# Reading a nanobody's interface with an extradiol dioxygenase

The target is a Bacillota protein annotated as containing an extradiol ring-cleavage dioxygenase class III enzyme subunit B domain. The sequence used here may be just one domain of it.

Target sequence: MKMPSLFLAHGAPLLAIERNQYTEALKQLGEELPRPRAILIFSAHWESRVQAVGTTKLNATIHDFGGFPRELYEIQYPAKGDPALAAEALRIFAENNIPATAEPVRGLDHGAWVVLRMMYPEADIPVVSLSVNPQLSAEEQYAIGKALQAFREDGVLIIGSGGTVHNFAYMSMRSDTEEGDEWAVAFEEWLRDRIEAWDLESLFRYDTLAPYARQAVPLHGSEHFVPLLYAMGAADEDRTAAREHISFRYGSLSHVIWKFGAK

The binder is a 118-residue nanobody (VHH). Numbering is sequential along each chain and follows no antibody scheme.

Starting sequence: QVQLVESGGGLVRPGGSLRLSCAASGSTSGIALRGWYRQAPGKQRELVARISSVGIIDYADSVKGRFTISRDNAKNAVYLQMNSLKPEDTAVYYCNAMAGPRGFYFYWGQGTQVTVSS

Predicted starting complex, target first:
Amino acid sequence: MKMPSLFLAHGAPLLAIERNQYTEALKQLGEELPRPRAILIFSAHWESRVQAVGTTKLNATIHDFGGFPRELYEIQYPAKGDPALAAEALRIFAENNIPATAEPVRGLDHGAWVVLRMMYPEADIPVVSLSVNPQLSAEEQYAIGKALQAFREDGVLIIGSGGTVHNFAYMSMRSDTEEGDEWAVAFEEWLRDRIEAWDLESLFRYDTLAPYARQAVPLHGSEHFVPLLYAMGAADEDRTAAREHISFRYGSLSHVIWKFGAK
Amino acid sequence: QVQLVESGGGLVRPGGSLRLSCAASGSTSGIALRGWYRQAPGKQRELVARISSVGIIDYADSVKGRFTISRDNAKNAVYLQMNSLKPEDTAVYYCNAMAGPRGFYFYWGQGTQVTVSS
Repeated sequence: MKMPSLFLAHGAPLLAIERNQYTEALKQLGEELPRPRAILIFSAHWESRVQAVGTTKLNATIHDFGGFPRELYEIQYPAKGDPALAAEALRIFAENNIPATAEPVRGLDHGAWVVLRMMYPEADIPVVSLSVNPQLSAEEQYAIGKALQAFREDGVLIIGSGGTVHNFAYMSMRSDTEEGDEWAVAFEEWLRDRIEAWDLESLFRYDTLAPYARQAVPLHGSEHFVPLLYAMGAADEDRTAAREHISFRYGSLSHVIWKFGAK
Repeated sequence: QVQLVESGGGLVRPGGSLRLSCAASGSTSGIALRGWYRQAPGKQRELVARISSVGIIDYADSVKGRFTISRDNAKNAVYLQMNSLKPEDTAVYYCNAMAGPRGFYFYWGQGTQVTVSS
């Protein structure tokens, strides 16, 4: 079964205990997709200068945030790993001249388990997590996803988890609306047009070409944007895109679902 | 890694004023939001006011026009000027900071009691 690749905004940690249109969209996405054999997920919250691949058989749940309600720290997402899939990913990276290393202990941070908990609440699909290196060029980021695209033919769901507008300095108190501020909407619509056209030249230069780029993706904050490029790279043979959901939280924090490479 | 210390609470008559202060120390360079929350007995903690690092300010509807949040970046301090105080403003007031964009750490002060009573 050929799977799509996805880009998923994972929002703020509080998303894990909220009920809104976005959490419902994630739940519905998990119900409607063909069931994957395994999941490869890049998390914006796992930064590494060398591409790392989780090789553990059992994923611990990492509560990589602080000062939130106790309820968040009680959440567990005990999805098994897949050491054979992780080993194959490492081999493929080596074959494509992408330096990579095994990570035998680290489990799932909230960038991974928040969205997966909504899509697959039973935690019964094996998950291999992958790191992000925001220091790499956009072209190199895309190539990392491209190296993995053949896994989609083998029932593997490839997910980039991050956020396209992700700057809490621009949060506002808008508790009763999921509409975005005009600047955040403008950035997301610029992205939509280029993603749907597969305009890689423009997308790789979003930081100079897109309206409000630095407001949406602050300097030193690109780790949340980069997983979009992994997801697109994993669908390089298809070059088709659908924005399955868009909404906003706190005026500007975007909640977006992009599906690539499947009908 | 961020410590917050509140001051300025106390007892005041209806119609009076108080100014709360919150000093931040420690690893403060990543703070994206600072604010004030309050919790009355038997009620949930609620947002009162917050100010972002880029100057965006939000107020709860119940305090708009009476309370003013401000900051002093040189002192790493945030203030809440509370005017025209009402008995329903009685609560423990908590200073708050949230660090971003990479790590989400939500820091709280110990709280300062504000009591509005005749």

The site on the target includes a loop from Asp64 to Phe68 and a partly helical stretch from Asn167 to Met173, along with Pro13, His45, Glu47, His110, His220, Gly221 and Glu223. The binder approaches it mainly with CDR2 and CDR3.

Nothing here has been assayed: every structure and every effect on binding comes from a model. Each step makes one or more substitutions in the parent sequence, meaning the best design so far, and is compared with it.

## Step 1: D58S/Y59P/Y105T

Could you tell me whether D58S/Y59P/Y105T makes this a weaker binder?

Prediction: Yes, a weaker one, and the starting design remains the parent sequence.

In the parent, CDR2's Asp58 rests against target Ser172 and hydrogen-bonds to the backbone of Met173, while CDR3's Tyr105 lies on target Phe65 and Gly66. The binder's Tyr59 makes no consistent contact. The variant cannot be placed reliably. Shorter side chains may forfeit contacts and proline may distort the backbone, but these effects cannot be separated.

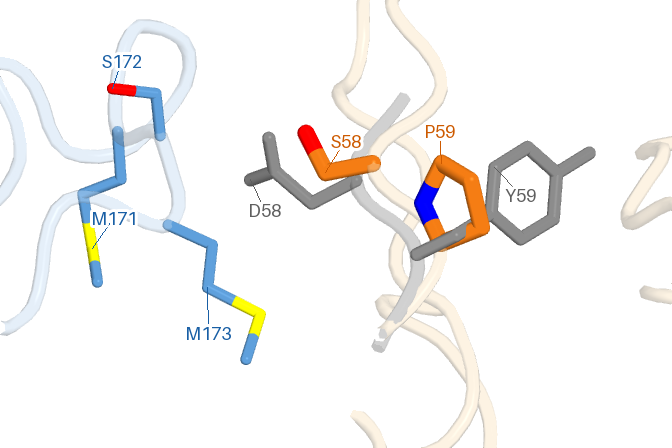
D58S/Y59P near target Met171, Ser172 and Met173, with the variant overlaid on the earlier pose; old side chains are gray, new ones orange and target residues blue. Throughout, dashed lines are the polar contacts of just the one model drawn; the text follows the consensus of the predictions, so the two can differ.

## Step 2: D58N/Y59R/P101V

Is D58N/Y59R/P101V a gain-of-affinity combination?

Prediction: No, it reduces affinity and is set aside.

Again the model finds no dependable binding position. The binder loses the charge at 58, gains one at 59, and gives up Pro101, which only grazes target His166 and Glu223. That proline could help shape CDR3, but any of the substitutions might be responsible.

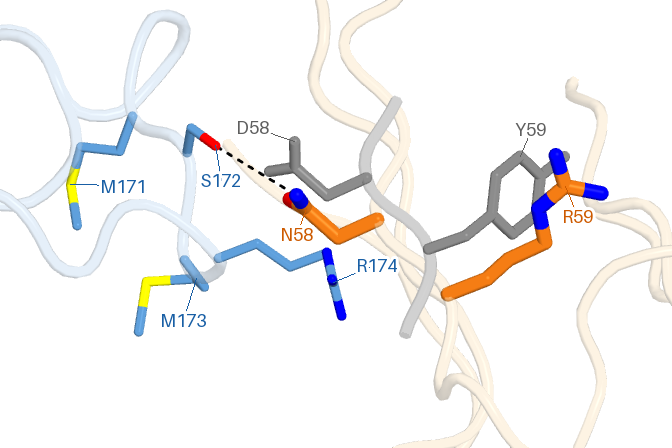
D58N/Y59R beside target Met171, Ser172, Met173 and Arg174.

## Step 3: D58E

Does D58E reduce the binder's affinity for the target?

Prediction: No, it leaves it about as it is, and Asp58 stays.

The longer acid still touches target Ser172 and now hydrogen-bonds to it, in place of the bond to Met173's backbone. The binder's framework Leu47 shifts from target Met173 to Arg174, and its Met98 loses target Met171. The exchanges appear to cancel out.

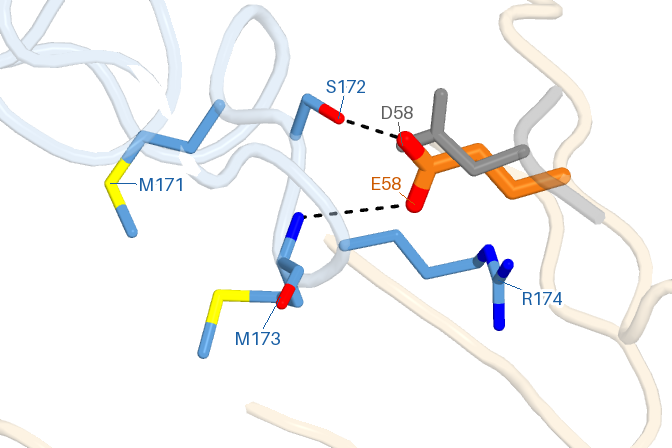
D58E beside target Met171, Ser172, Met173 and Arg174.

## Step 4: F104L

Is F104L something I'd regret ordering, binding-wise?

Prediction: No, it improves binding greatly, and the variant becomes the parent sequence.

In CDR3, Phe104 lies against target Ala12, Pro13, Phe68 and Phe168. Leucine keeps Pro13 and the backbone-to-backbone hydrogen bond with Gly66, but trades the other partners for His45, Phe65 and His110. A branched, nonpolar side chain seems to fit this pocket better than a flat ring. The gain comes even though the binder's Arg102 loses its backbone bond to target His45 and its packing against Glu47.

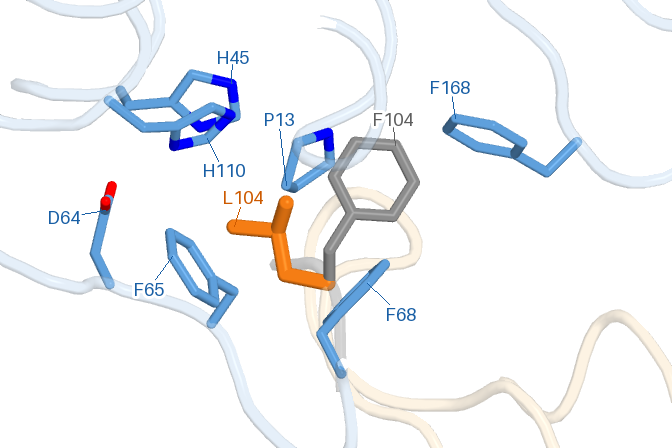
F104L among target Pro13, His45, Phe65, Phe68, His110 and Phe168.

## Step 5: S52L

I was wondering, does S52L weaken the binder's hold on the target?

Prediction: Yes, severely, so Ser52 stays.

This CDR2 serine sits against target Ala169 and hydrogen-bonds to its backbone. Leucine's side chain is bulkier and cannot make that bond, either of which could explain why no credible complex emerges.

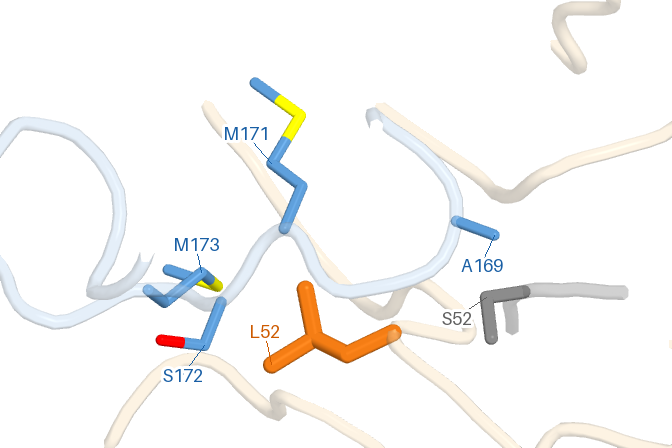
S52L overlaid on the earlier pose, near target Ala169, Met171, Ser172 and Met173.

## Step 6: L104Y

Is L104Y a gain-of-affinity substitution?

Prediction: No, it lowers affinity, and Leu104 is retained.

Tyrosine returns to target Ala12, Phe68 and Phe168, as phenylalanine did, and adds a hydrogen bond to His166. It keeps Pro13, His110 and the Gly66 bond but leaves His45 and Phe65. The binder's Ala32 also picks up target Phe168. A wider set of contacts apparently does not make up for leucine's fit.

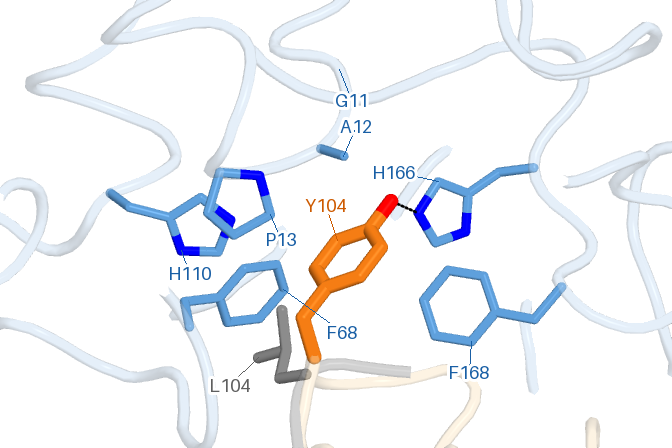
L104Y among target Ala12, Pro13, Phe68, His110, His166 and Phe168.

## Step 7: A32Q/L33F/F106L

Does A32Q/L33F/F106L reduce affinity for the target?

Prediction: No, it raises it, and all three substitutions enter the parent sequence.

In CDR1, Gln32 brushes target Asn167, Phe168 and Ala169, where alanine brushed only Ala169. Phe33 lightly touches target Phe168 and Met171, whereas leucine sat firmly on Met171. In CDR3, Leu106 preserves phenylalanine's backbone bond to target Gly66 and its packing on Gly67 and Phe68. The binder's Arg50 gains a hydrogen bond to the backbone of target Met171, which may help, but no single substitution can be credited.

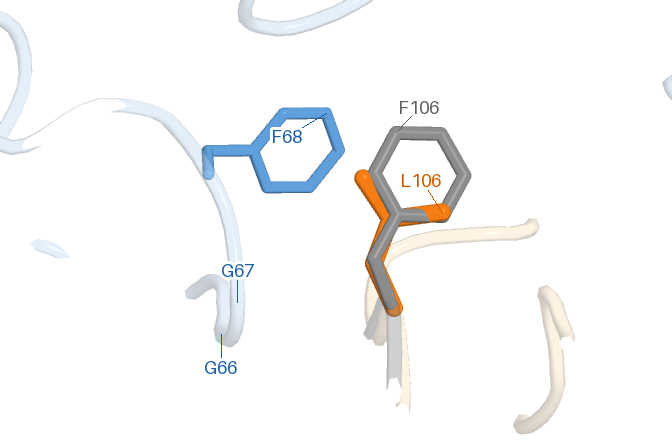
F106L against target Gly66, Gly67 and Phe68.

## Step 8: V54M/R102Y/G103I

Would I regret ordering V54M/R102Y/G103I, binding-wise?

Prediction: Probably; binding gets much worse, and none of them is kept.

The binder's Arg102 forms salt bridges with target Glu47 and Glu223. Tyrosine hydrogen-bonds to Glu223 and packs among nearby histidines, but has no positive charge to offer. Binder Ile103 presses on target Phe168, which glycine only skimmed, and Met54 holds target Tyr170 but loses Ala169. The binder's Ser52 and Asp58 also lose their bonds to target Ala169 and Ser172, respectively. Lost charge pairing is a plausible cause, though it is not isolated.

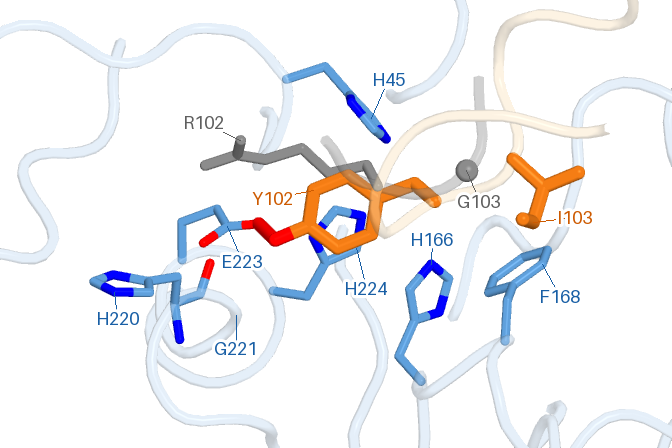
R102Y/G103I near target His45, His166, Phe168, Glu223 and His224.

## Step 9: S52V

Might you tell me if S52V makes this a weaker binder?

Prediction: Yes, far weaker, and the parent sequence stands.

Valine is smaller than leucine, yet the model again cannot settle on a complex. This suggests that the serine's hydrogen bond to the backbone of target Ala169 matters, or that even a small branched side chain crowds the spot.

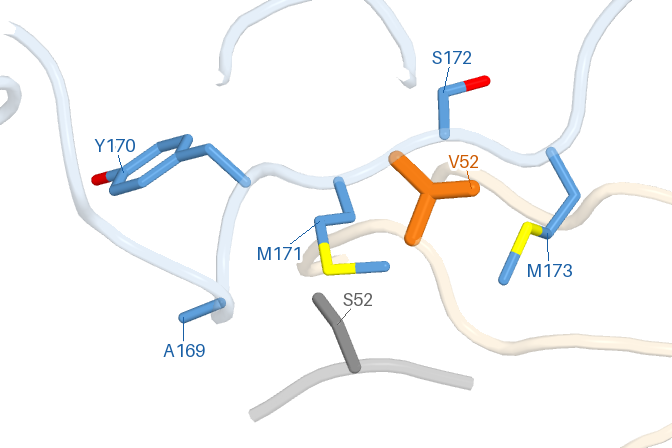
S52V overlaid on the earlier pose, near target Ala169, Tyr170 and Met171.

## Step 10: S52A/I56G/D58S

Does S52A/I56G/D58S bring a gain in affinity?

Prediction: No, it cuts affinity sharply and is dropped.

All three CDR2 side chains shrink. Ala52 cannot bond to target Ala169 through its side chain, and Gly56 gives up isoleucine's contact with target Tyr170. Ser58 still touches target Met173 but loses aspartate's hydrogen bonds to it and to Ser172. The binder's Arg50 also lets go of target Met171 and Met173. The loss probably reflects this general loosening of CDR2.

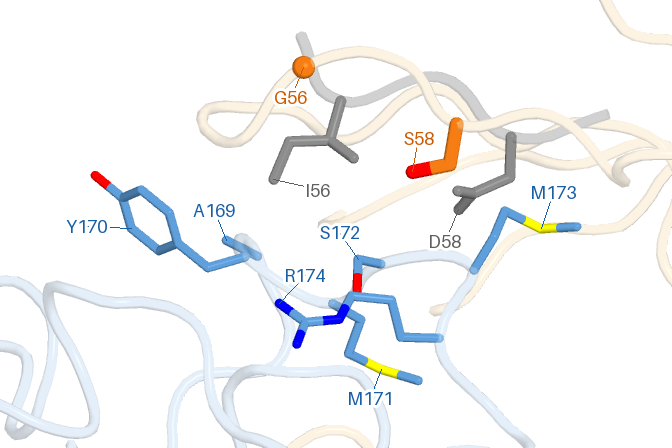
D58S/I56G along the target stretch from Ala169 to Arg174.

## Step 11: L104E

Does L104E reduce the binder's affinity?

Prediction: Yes, it does, so leucine stays.

Glutamate keeps the backbone bond to target Gly66 and the contact with Phe65, but loses Pro13, His45 and His110. The binder's Gln32 gains target Phe168, without rescuing the variant. A charged group seems poorly suited to a pocket that leucine fills with nonpolar surface.

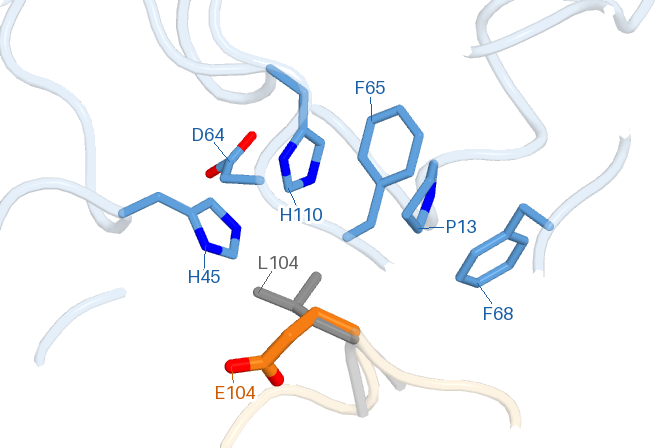
L104E among target Pro13, His45, Asp64, Phe65, Phe68 and His110.

## Step 12: M98L

Is M98L a substitution I'd regret ordering?

Prediction: No, it improves binding and joins the parent sequence.

Both methionine and leucine at this CDR3 position rest on target Phe168, so the direct contact does not explain the gain. Elsewhere, binder Gln32 settles against Phe168 and binder Arg102 gains a hydrogen bond to the backbone of target His220, while Arg50 stops packing on target Met171. The less flexible leucine may help position its neighbors.

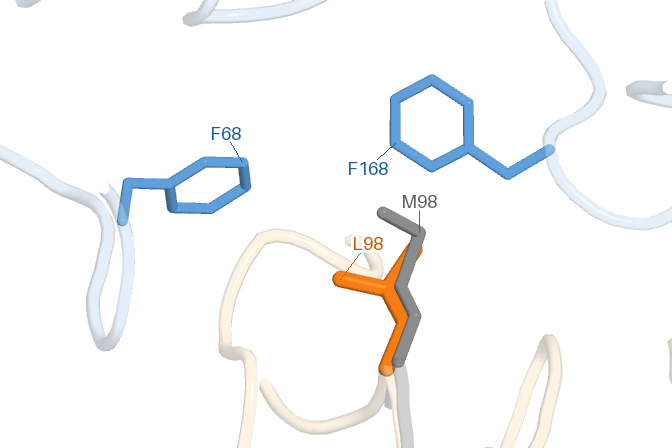
M98L beside target Phe68 and Phe168.

## Step 13: S52N

I was wondering whether S52N leaves the binder weaker.

Prediction: Yes, it is weaker, and serine is retained.

Asparagine preserves the contact and hydrogen bond with target Ala169 and adds a bond to the backbone of Met171. However, binder Val54 loses target Ala169, and binder Ile56 loses target Tyr170. The larger side chain may nudge CDR2 off its nonpolar contacts, so hydrogen bonding alone seems insufficient here.

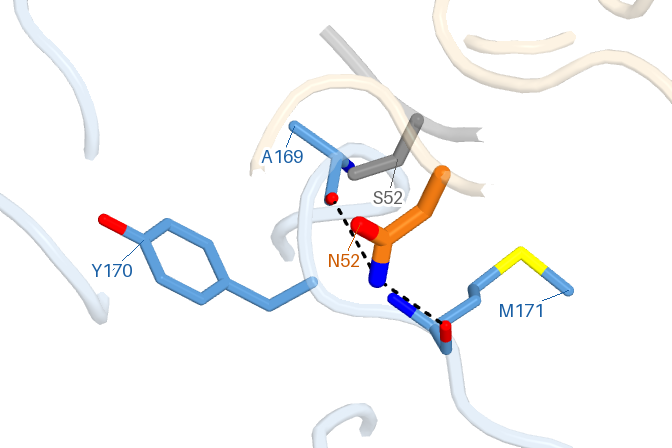
S52N beside target Ala169, Tyr170 and Met171.

## Step 14: D58Y/L98M/L104H

Is D58Y/L98M/L104H a gain-of-affinity combination?

Prediction: No, it reduces affinity greatly and is not carried forward.

Binder Tyr58 touches target Met173 but lacks aspartate's hydrogen bonds. Met98 stays on target Phe168 and reverses step 12, and binder Arg102 loses its bond to target His220. Binder His104 keeps all of leucine's partners and adds a bond to the backbone of target Asp64, though it brings a polar ring into the pocket. Each substitution could contribute.

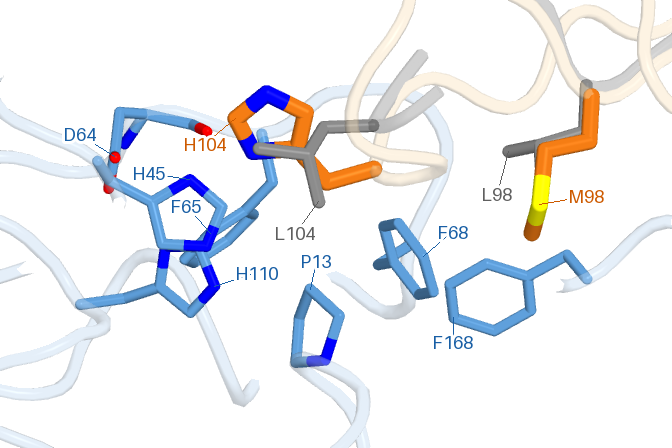
L104H/L98M near target Pro13, His45, Asp64, Phe65, His110 and Phe168.

## Step 15: L104D

Does L104D lower affinity for the target?

Prediction: Yes, it lowers it, and the parent sequence is unchanged.

Aspartate hydrogen-bonds to target His45 and keeps Phe65 and the Gly66 bond, but no longer packs against Pro13, His45 or His110. Binder Arg102 loses its bond to target His220 and leans on His45 and His224. As with glutamate, an acid seems a poor exchange for leucine's nonpolar packing.

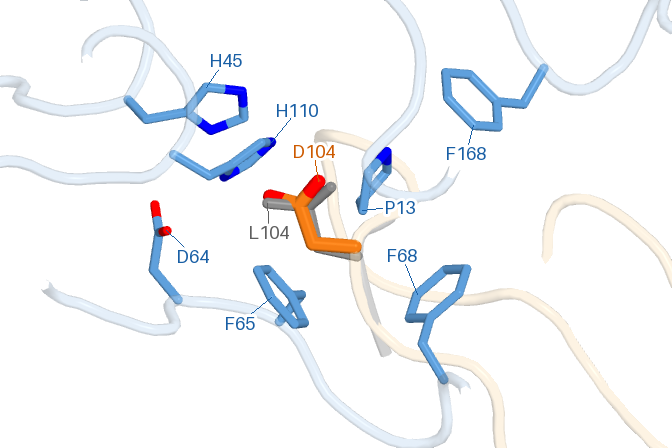
L104D among target Pro13, His45, Asp64, Phe65 and His110.

## Step 16: V54Y/I56V/L106Y

As far as binding goes, would I regret ordering V54Y/I56V/L106Y?

Prediction: Probably; binding becomes far worse, and the variant is discarded.

Binder Tyr54 keeps valine's partners, target Ala169 and Tyr170, and binder Tyr106 keeps leucine's, target Gly66, Gly67 and Phe68. The shorter Val56 only skims target Ala169, Tyr170 and Met171, where isoleucine sat firmly on Tyr170. These modest differences do not readily explain so large a drop.

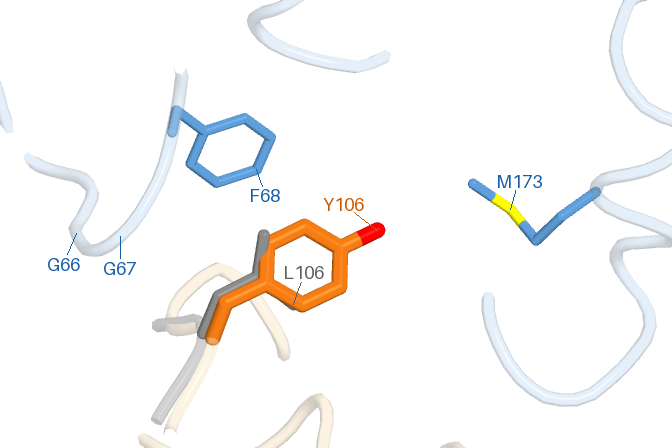
L106Y near target Gly66, Gly67, Phe68 and Met173.

## Step 17: S52W/R102Y/L104I

Could you tell me if S52W/R102Y/L104I makes this a weaker binder?

Prediction: Yes, much weaker, and it is not adopted.

No trustworthy complex is found. Tryptophan replaces the binder's small serine at target Ala169, and tyrosine removes the charge that pairs with target Glu47 and Glu223. Isoleucine moves the branch point of the side chain beside target Pro13 and His110. Earlier steps make S52W a likely contributor, but L104I cannot be judged separately.

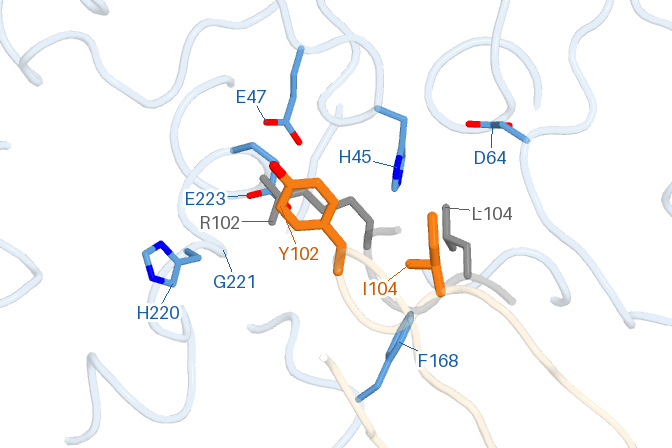
L104I/R102Y overlaid on the earlier pose, near target His45, Glu47, His220 and Glu223.

## The resulting design

The best design overall is the step 12 variant, carrying A32Q/L33F/M98L/F104L/F106L. It is predicted to bind far better than the starting design, and its interface is modelled with confidence.

Final sequence: QVQLVESGGGLVRPGGSLRLSCAASGSTSGIQFRGWYRQAPGKQRELVARISSVGIIDYADSVKGRFTISRDNAKNAVYLQMNSLKPEDTAVYYCNALAGPRGLYLYWGQGTQVTVSS

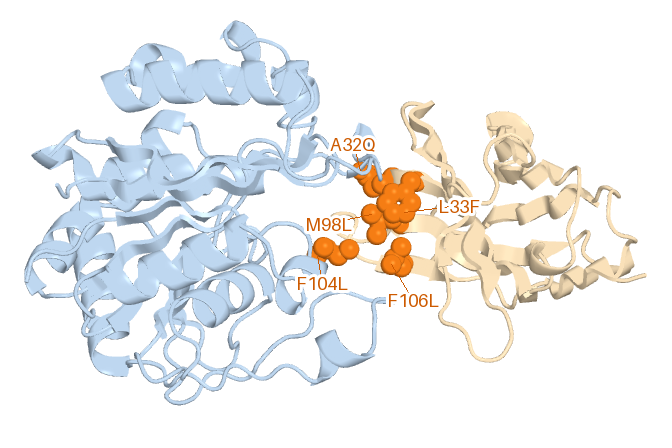
The whole final complex, with the target pale blue, the binder pale orange and the side chains that differ from the start as orange spheres.

## What this target wants from a binder

In CDR3, the predictions favor leucine at 104, against target Pro13, His45, Phe65 and His110. Phenylalanine, tyrosine and both acids fare worse there. They also favor leucine over methionine at 98, on target Phe168. The best design keeps a positively charged Arg102 facing target Glu47 and Glu223, although that residue is only ever replaced alongside others. Binder residues 104 and 106 bond backbone-to-backbone with target Gly66, and Tyr105, Leu106 and framework Trp108 complete the hold on that loop.

In CDR2, the predictions favor a small hydrogen-bonding side chain at 52, with serine the best tried against target Ala169. An acid suits 58, near target Ser172 and Met173, where aspartate and glutamate come out about equal. Nonpolar Val54 and Ile56 cover target Tyr170, though the evidence for them comes from combined substitutions. The same caution applies to the binder's Gln32, Phe33 and Leu106, which are favored only as a group.

The predictions argue against larger or nonpolar side chains at 52, and against aromatic or acidic ones at 104. They also warn against trading close packing for an extra hydrogen bond: L104Y, S52N and L104D each add one, and each is predicted to bind less well.